A nanobody against the DUF1599 domain-containing protein of Ruoffia tabacinasalis

The nanobody covered a mostly helical surface of this protein, where exposed leucine and isoleucine side chains lay among charged residues. CDR1 and CDR2 sat over the central stretch, while CDR3 also reached toward the C-terminus. All structures and effects described here came from computational predictions assessed at the interface, and none was measured.

Target sequence: MNNLYERKNADYGNSFDRSLDADGLLVAKIRLGDKYNRFSQLISKQAQIKSESIEDTLIDLANYAVMTLIWLSKEDKNV

Starting nanobody: QVQLVESGGGLAKPGGSLRLSCVATGTSSSPPLMGWYRQAPGKDRELVAEIVRDGAALYADSVKGRFTISRDDAKNAVYLQMSDLKSEDTAVYYCNILIRVSRSRYGKYESYWGQGTRVTVSS

Structure prediction before any mutation:
């Protein structure tokens, strides 16, 4: 888990943060959903499973979840 | 008033293609999320595909690889390119958009629906 908390890419988070600022949690929903659907597909297509693909997909899923939590911890914006 | 106008439905043969279009009017900006749902007779409405402003998309498993969703924010339009059509794709297809109604980070969205466009796939 320690390497997960070391930032993978500072600029990676900036693009996602800007999308979240503009469009809210729908952005996170779509990103998380895409990774979850890929995970579901990998475990359903047993003949084509590579363990590295599953691990990479889970890492991406976790990264999006953490980046969303970091974004949620920011100052509230009034409407 | 927000309005959605679908077009492009019709009759197709198995293996054929159709392109659905939906234009949104009455919005102040491009919707954060645009998508397509479908409802076959006797079934619940189900998600087909949805796409956010930066182009990321989700698809139902049943259409993945055959359908492609895209959007044109200059026209406030969302499209569904349907290829390799099957009889089970027969349904009324509804355009859906979500509009953000609060800038709070836990803010809410309002959902708007079109009237539907019928797609029939038969031999």
């Amino acid at each position: 888990m320690n390497n997960l908390y070391e930032r993978k890419n500072a600029d990676y988070g900036n693009s996602f943060d800007r999308s979240l600022d503009a469009d809210g949690l729908l952005v996170a929903k779509i990103r998380l959903g895409d990774k979850y659907n890929r995970f579901s597909q990998l475990i359903s297509k047993q003949a084509q499973i590579k363990s590295e693909s599953i691990e990479d997909t889970l890492i991406d899923l976790a990264n999006y979840a953490v980046m969303t939590l970091i974004w949620l911890s920011k100052e509230d914006k009034n409407v | 008033q927000v309005q959605l106008v679908e077009s492009g439905g019709g009759l197709a043969k198995p293996g054929g293609s159709l392109r659905l279009s939906c234009v949104a009017t009455g919005t102040s900006s491009s919707p954060p999320l645009m998508g397509w749902y479908r409802q076959a007779p006797g079934k619940d409405r189900e998600l087909v595909a949805e796409i956010v402003r930066d182009g990321a998309a989700l698809y139902a498993d049943s259409v993945k690889g055959r359908f492609t969703i895209s959007r044109d924010d200059a026209k406030n339009a969302v499209y569904l390119q349907m290829s390799d059509l099957k009889s089970e794709d027969t349904a009324v297809y509804y355009c859906n958009i979500l509009i953000r109604v609060s800038r709070s980070r836990y803010g809410k969205y309002e959902s708007y629906w079109g009237q539907g466009t019928r797609v029939t796939v038969s031999s």

Residues are numbered sequentially along each chain, not by an antibody scheme. Every replacement was in the nanobody, and each round was made from and compared with the parent, the best design up to that point.

Round 1 tried L58F in CDR2, where the leucine packed on target I30, G33 and D34. Against the target, the variant was predicted to perform worse than the parent. The phenylalanine touched G33 and N37 but left I30 and D34, and nanobody R105 lost its packing on target L72. The ring probably fitted this stretch of helix less well than the branched leucine.

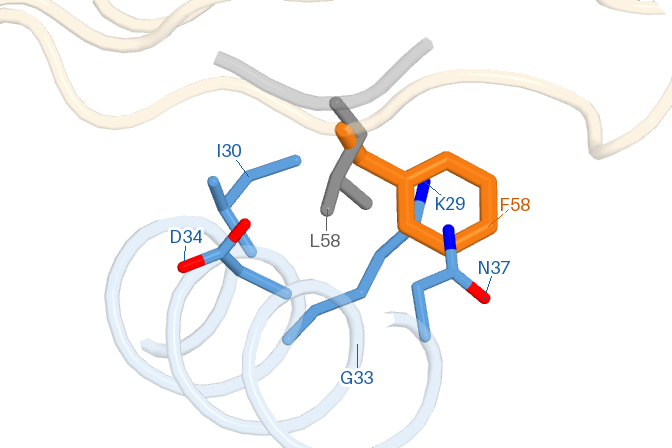
L58F beside target K29, I30, G33, D34 and N37, with the old side chain gray, the new one orange and target residues blue. Here and below, any dashes link polar atoms that lie close in one sampled model; some don't hold up in repeat predictions, and the text doesn't count them.

Round 2 combined R53K, A57G and L58P in CDR2. R53 formed a salt bridge with target D23, A57 grazed I30 and D34, and L58 packed on the helix. After these replacements, predicted affinity was lower. No reliable binding pose emerged. Glycine and proline may have disturbed the backbone, but their effects could not be separated from the lysine's.

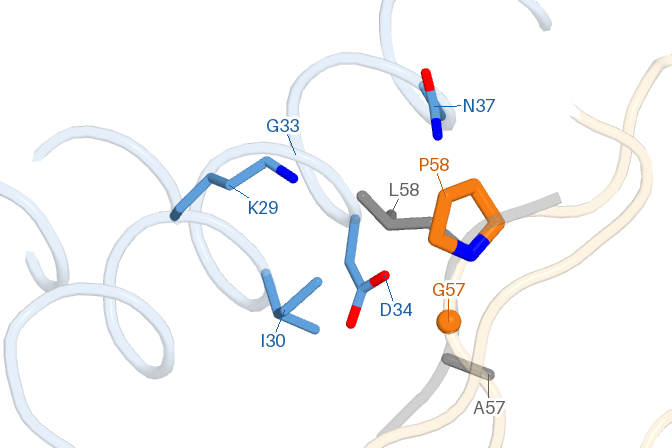
L58P and A57G beside target K29, I30, G33, D34 and N37.

Round 3 tried L58E, again replacing the leucine that rested on target I30, G33 and D34. The outcome was a predicted loss of binding, and the complex could not be modelled with confidence. A carboxylate would plausibly be unwelcome between hydrophobic I30 and acidic D34.

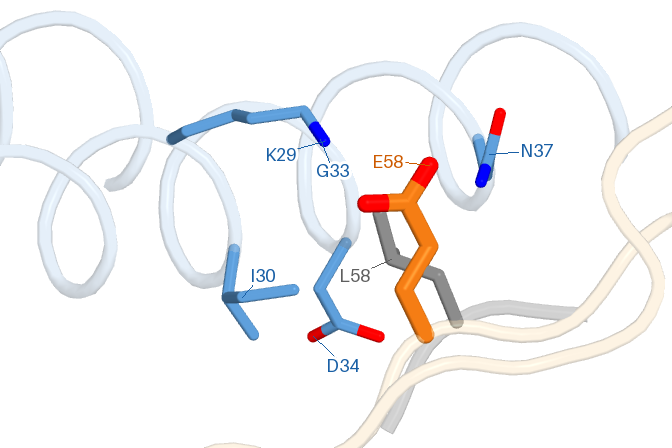
L58E with target K29, I30, G33, D34 and N37.

Round 4 paired A56L in CDR2 with S102L and R105W in CDR3. A56 only brushed target I30 and R31, and S102 had no stable contact. R105 lay along target W71, L72, K74 and D76, with hydrogen bonds to the backbone and a salt bridge to D76. The variant was predicted to perform far worse than the parent, and its placement was uncertain. Losing the well-connected arginine was a likely cause, though it was not tested alone.

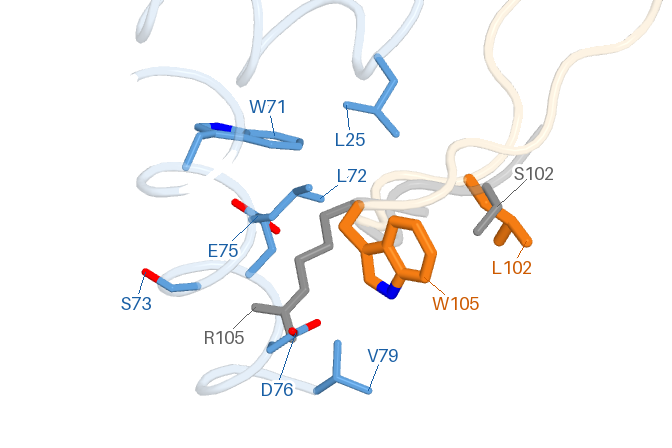
R105W and S102L with target L25, W71, L72, S73, E75, D76 and V79.

Round 5 introduced R53K, Y106W and Y109M. R53 paired with target D23, and in CDR3, Y106 packed on target L72. Y109, also in CDR3, rested on target L26 and hydrogen-bonded to the backbone of D23, L25 and L26. Predicted affinity was much lower afterwards, with no dependable pose. Methionine lacks tyrosine's ring and hydroxyl, which may have mattered, as may the other replacements.

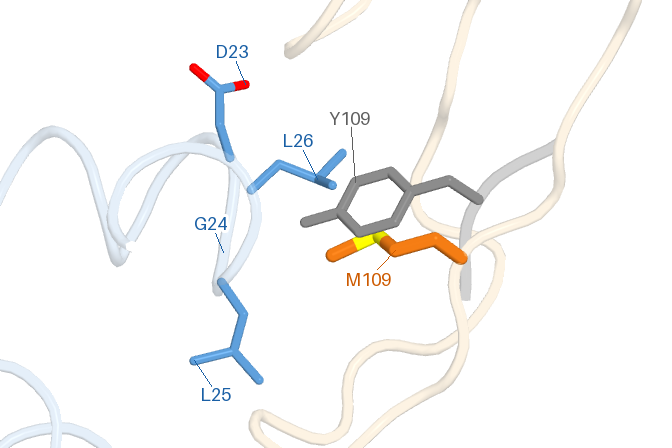
Y109M beside target D23, G24, L25 and L26.

Round 6 tried D54N in CDR2, where the aspartate formed a salt bridge with target R31. The outcome was a loss of modelled binding. The asparagine hydrogen-bonded to target S19 instead. Since the two side chains are similar in size, the missing negative charge was the likely reason.

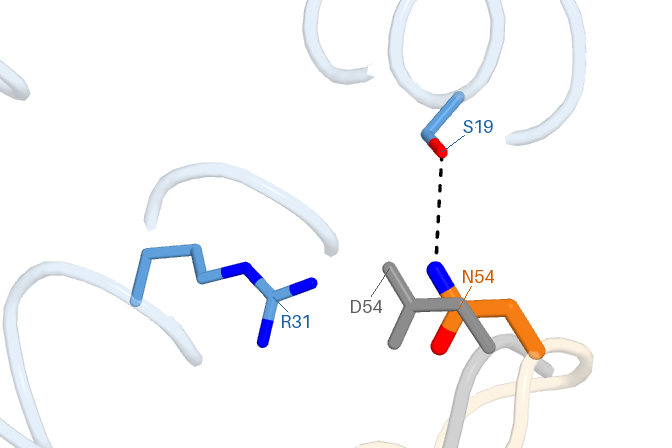
D54N with target S19 and R31.

Round 7 combined P32L in CDR1 with S104G and Y109L in CDR3. P32 packed on target D23, S104 skimmed D76, and Y109 held the backbone around L25. The variant was predicted to perform far worse than the parent. No trustworthy pose was found. Leucine could not supply tyrosine's side-chain hydrogen bonding, although the other replacements may have contributed.

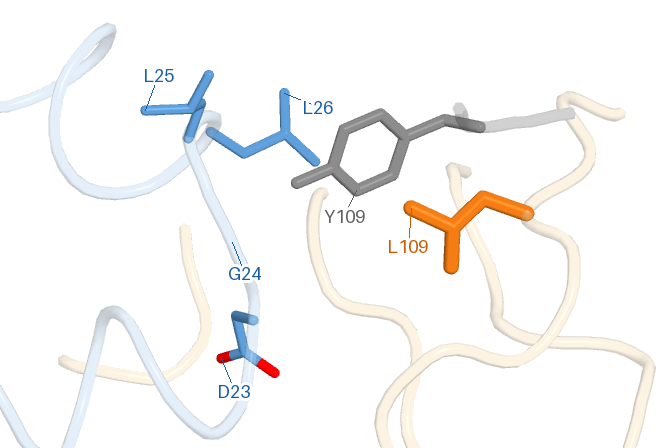
Y109L with target D23, G24, L25 and L26, the variant laid onto the earlier design's pose.

Round 8 tried A56E, replacing the alanine that lightly touched target I30 and R31. After A56E, predicted affinity was about the same, and the parent was kept. The glutamate packed on R31 but also came near the like charge of target D34, so added contact and repulsion may have cancelled.

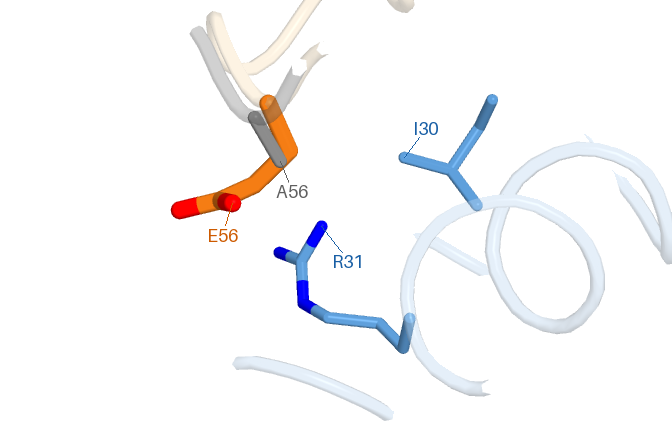
A56E beside target I30 and R31.

Round 9 combined L33I in CDR1 with Y106W. L33 packed on target L26 and I30, and Y106 on L72. The outcome was no real change in predicted binding. The isoleucine kept the leucine's partners, while the tryptophan packed on L72, E75 and K77 and hydrogen-bonded to the backbone of L72 and E75. Nanobody S104 and R105 gained bonds to target E75 and D21 respectively, but R105 left L72 and approached the positive K74, perhaps offsetting the gains.

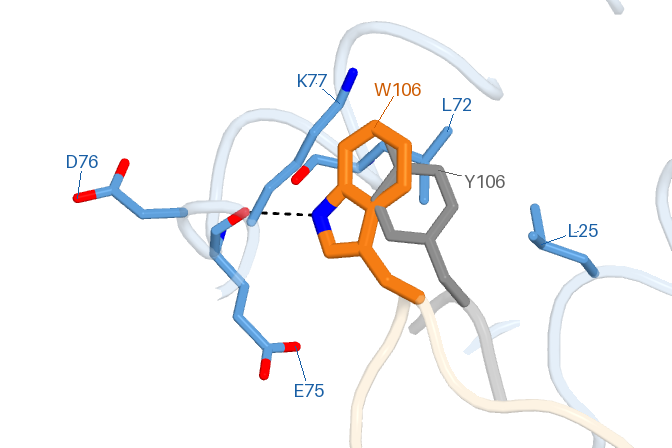
Y106W with target L25, L72, E75, D76 and K77.

Round 10 paired Y59Q in CDR2 with Y109W. Y59 made only glancing contact with target N37, whereas Y109 sat on L26 and bonded to the nearby backbone. The variant was predicted to perform worse than the parent and could not be placed reliably. Tryptophan's larger ring may not have reproduced tyrosine's bonding geometry, though Y59Q could share the blame.

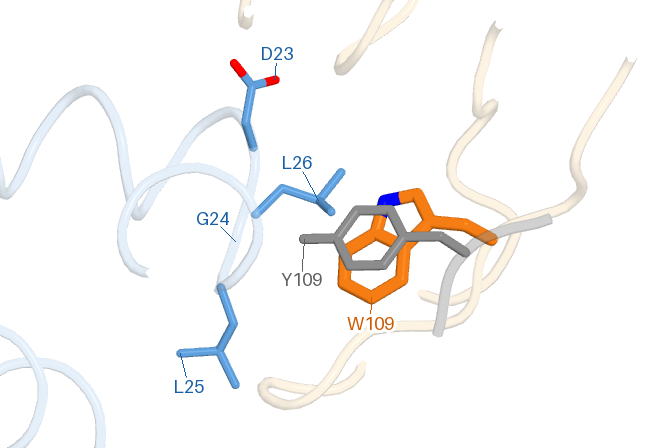
Y109W beside target D23, G24, L25 and L26.

Round 11 combined L33I with S104R, replacing the leucine on target L26 and I30 and the serine at the edge of D76. Predicted affinity was essentially unchanged, so the parent stayed. The isoleucine again touched L26 and I30, and the arginine found no lasting partner. Either branched side chain seemed adequate at nanobody position 33.

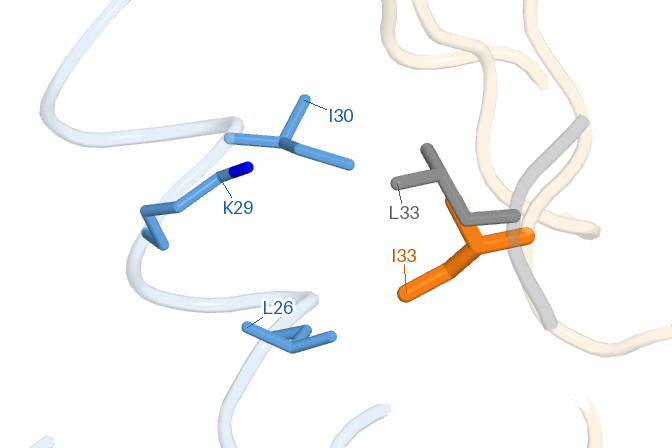
L33I with target L26, K29 and I30.

Round 12 tried A56M, at the alanine that just reached target I30 and R31. The outcome was a predicted gain in binding, and the variant became the parent. The methionine packed on I30, R31 and D34. A flexible, neutral side chain probably filled this space without the repulsion that glutamate met. Nanobody R105 also left target L72, gaining a salt bridge with D21 and a backbone hydrogen bond to E75.

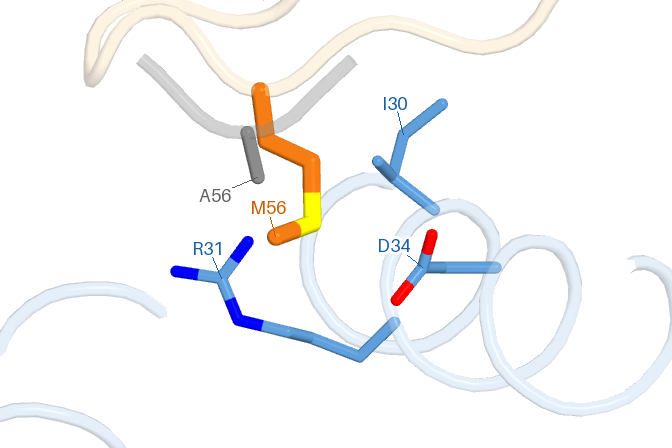
A56M beside target I30, R31 and D34.

Round 13 paired P32A with S111Q in CDR3. P32 packed on target D23, and S111 had no regular contact. The variant was predicted to perform better than the parent, and both replacements were carried forward. The alanine still touched D23, and the glutamine found no steady partner. Nanobody D54 gained a hydrogen bond to target S19, while L58 slipped off I30. These contacts did not clearly explain the improvement or single out either replacement.

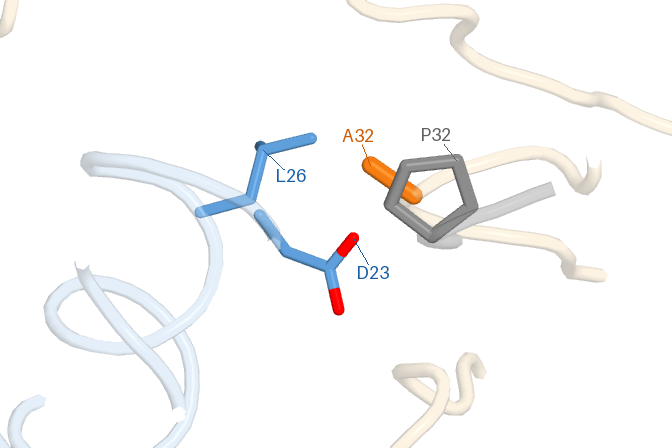
P32A with target D23 and L26.

Round 14 tried R100Y in CDR3, where the arginine hydrogen-bonded to the backbone of target D21 and A22 and packed on D23. After R100Y, predicted affinity was much lower. The tyrosine packed on A22, D23 and G24 without those hydrogen bonds. The loop's other contacts shifted too, with R105 giving up target D21 and the W71 backbone bond while gaining D76. Arginine's charge and hydrogen-bond donors probably anchored CDR3 on this acidic patch.

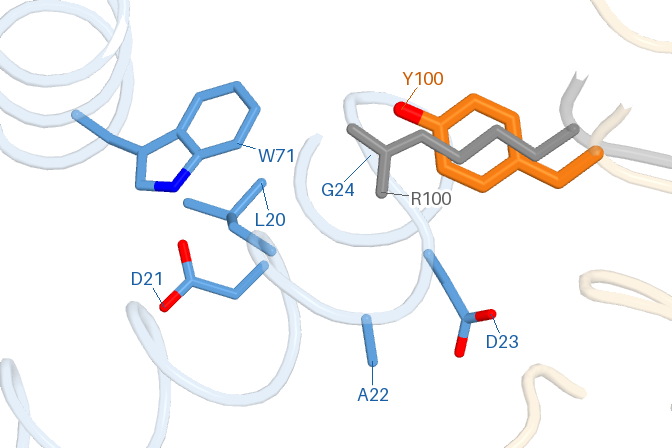
R100Y with target L20, D21, A22, D23, G24 and W71.

Round 15 combined R53A and R105S. R53 formed a salt bridge with target D23, while R105 formed one with D21 and lay against W71, K74 and E75. The outcome was a large predicted loss of binding. The alanine hardly reached D23, and the serine kept W71 and E75 but not D21. Nanobody Y109 also lost its bond to the target L26 backbone. The missing charge pairs were the likely cause, in unknown proportions.

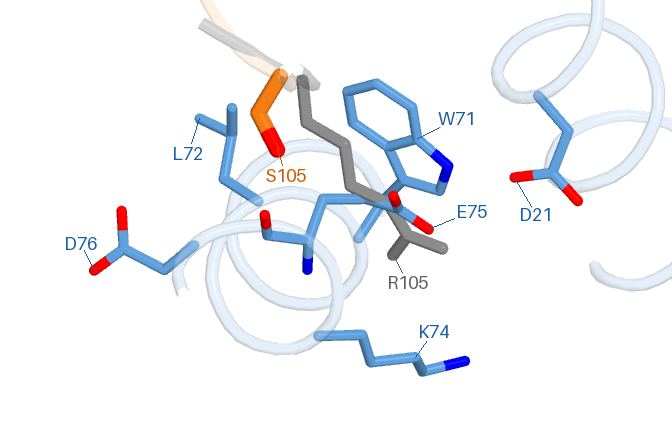
R105S with target D21, W71, L72, K74, E75 and D76.

Round 16 introduced D54L, L58N and, in CDR3, L98Q. D54 bonded to target S19 and R31, L58 packed on G33 and D34, and L98 on L26. The variant was predicted to perform worse than the parent. L54 touched target A22, N58 touched I30, and Q98 stayed on L26. Nanobody V52 moved from I30 to D23, and E50 lost its salt bridge with target K29. Losing the pairing with R31 may have let CDR2 slide, though no replacement was isolated.

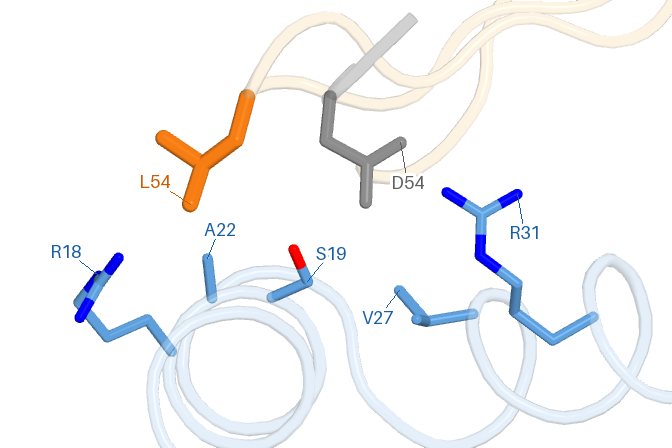
D54L with target R18, S19, A22, V27 and R31.

Round 17 paired R53K with Y109F, replacing the arginine on target D23 and the tyrosine bonded to the backbone of D23, L25 and L26. Predicted affinity was far lower, and no convincing pose was obtained. Phenylalanine lacks only the hydroxyl, which suggested that this group mattered. However, every variant carrying R53K had also lacked a reliable pose.

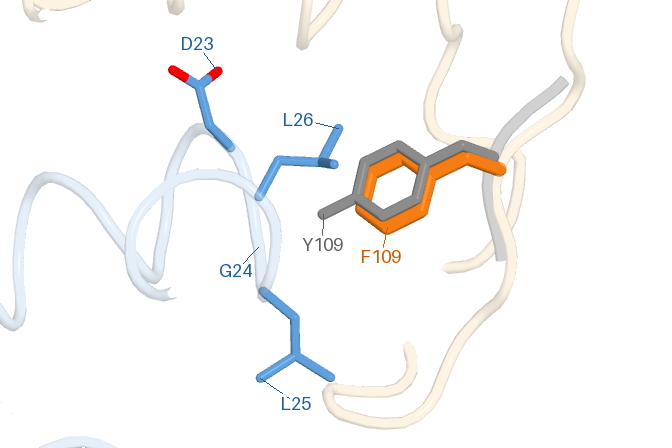
Y109F beside target D23, G24, L25 and L26.

Round 18 combined A32L and L33S with E50T in CDR2. A32 touched target D23, L33 packed on L26 and I30, and E50 lay on I30 while pairing with K29. The outcome was a large loss of predicted binding, with the pose left unresolved. Removing hydrophobic packing and a salt bridge while adding bulk near D23 was plausibly too disruptive.

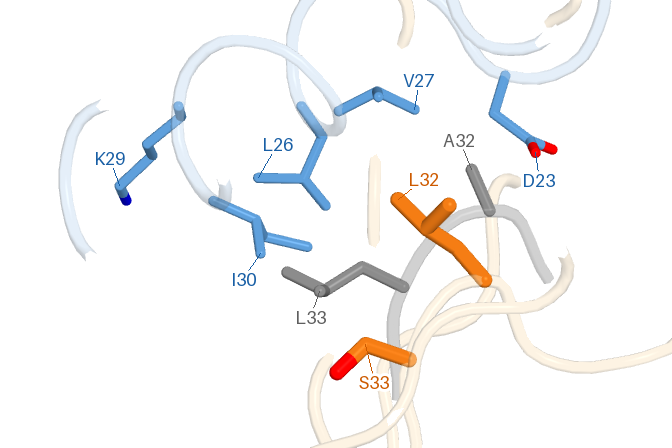
A32L and L33S with target D23, L26, V27, K29 and I30.

Round 19 combined S30T in CDR1, V52I in CDR2 and L98Q. Nanobody S30 had no persistent contact, V52 packed on target I30, and L98 on L26. The variant was predicted to perform better than the parent and replaced it. The isoleucine reached target V27 as well as I30, Q98 kept L26, and T30 had no steady partner. Nanobody L58 regained I30, while D54 lost its bond to target S19. Fuller hydrophobic packing was a plausible reason, but no single replacement could be credited.

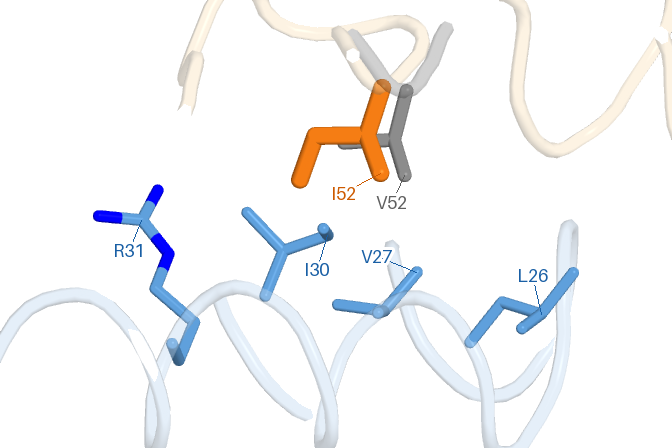
V52I with target L26, V27, I30 and R31.

That variant was the best design overall, carrying S30T, P32A, V52I, A56M, L98Q and S111Q. It was predicted to bind far better than the starting nanobody, with moderate confidence in the modelled interface.

Final nanobody: QVQLVESGGGLAKPGGSLRLSCVATGTSSTPALMGWYRQAPGKDRELVAEIIRDGMALYADSVKGRFTISRDDAKNAVYLQMSDLKSEDTAVYYCNIQIRVSRSRYGKYEQYWGQGTRVTVSS

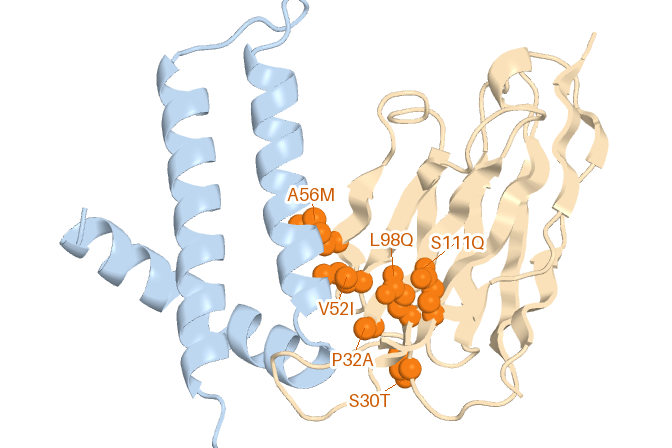
The final complex, with the target pale blue, the nanobody pale orange and side chains that differ from the start as orange spheres.

The predictions favored a binder that covered target L26, V27 and I30 with aliphatic side chains: leucine or isoleucine at nanobody position 33, isoleucine at 52, methionine at 56 and leucine at 58. Around that core they favored complementary charges, with nanobody E50 on target K29, D54 on R31, R53 on D23 and R105 on D21. Nanobody R100 and Y109 supplied hydrogen bonds to the target backbone between D21 and L26. The evidence was most direct for D54, M56, L58 and R100, where single replacements were tested. Positions 98, 104 and 106 appeared more tolerant.

The predictions argued against phenylalanine or glutamate at 58, neutralizing D54, and trading R100 for tyrosine. They also favored leaving E50, R53, R105 and Y109 alone, although those residues were only ever replaced alongside others.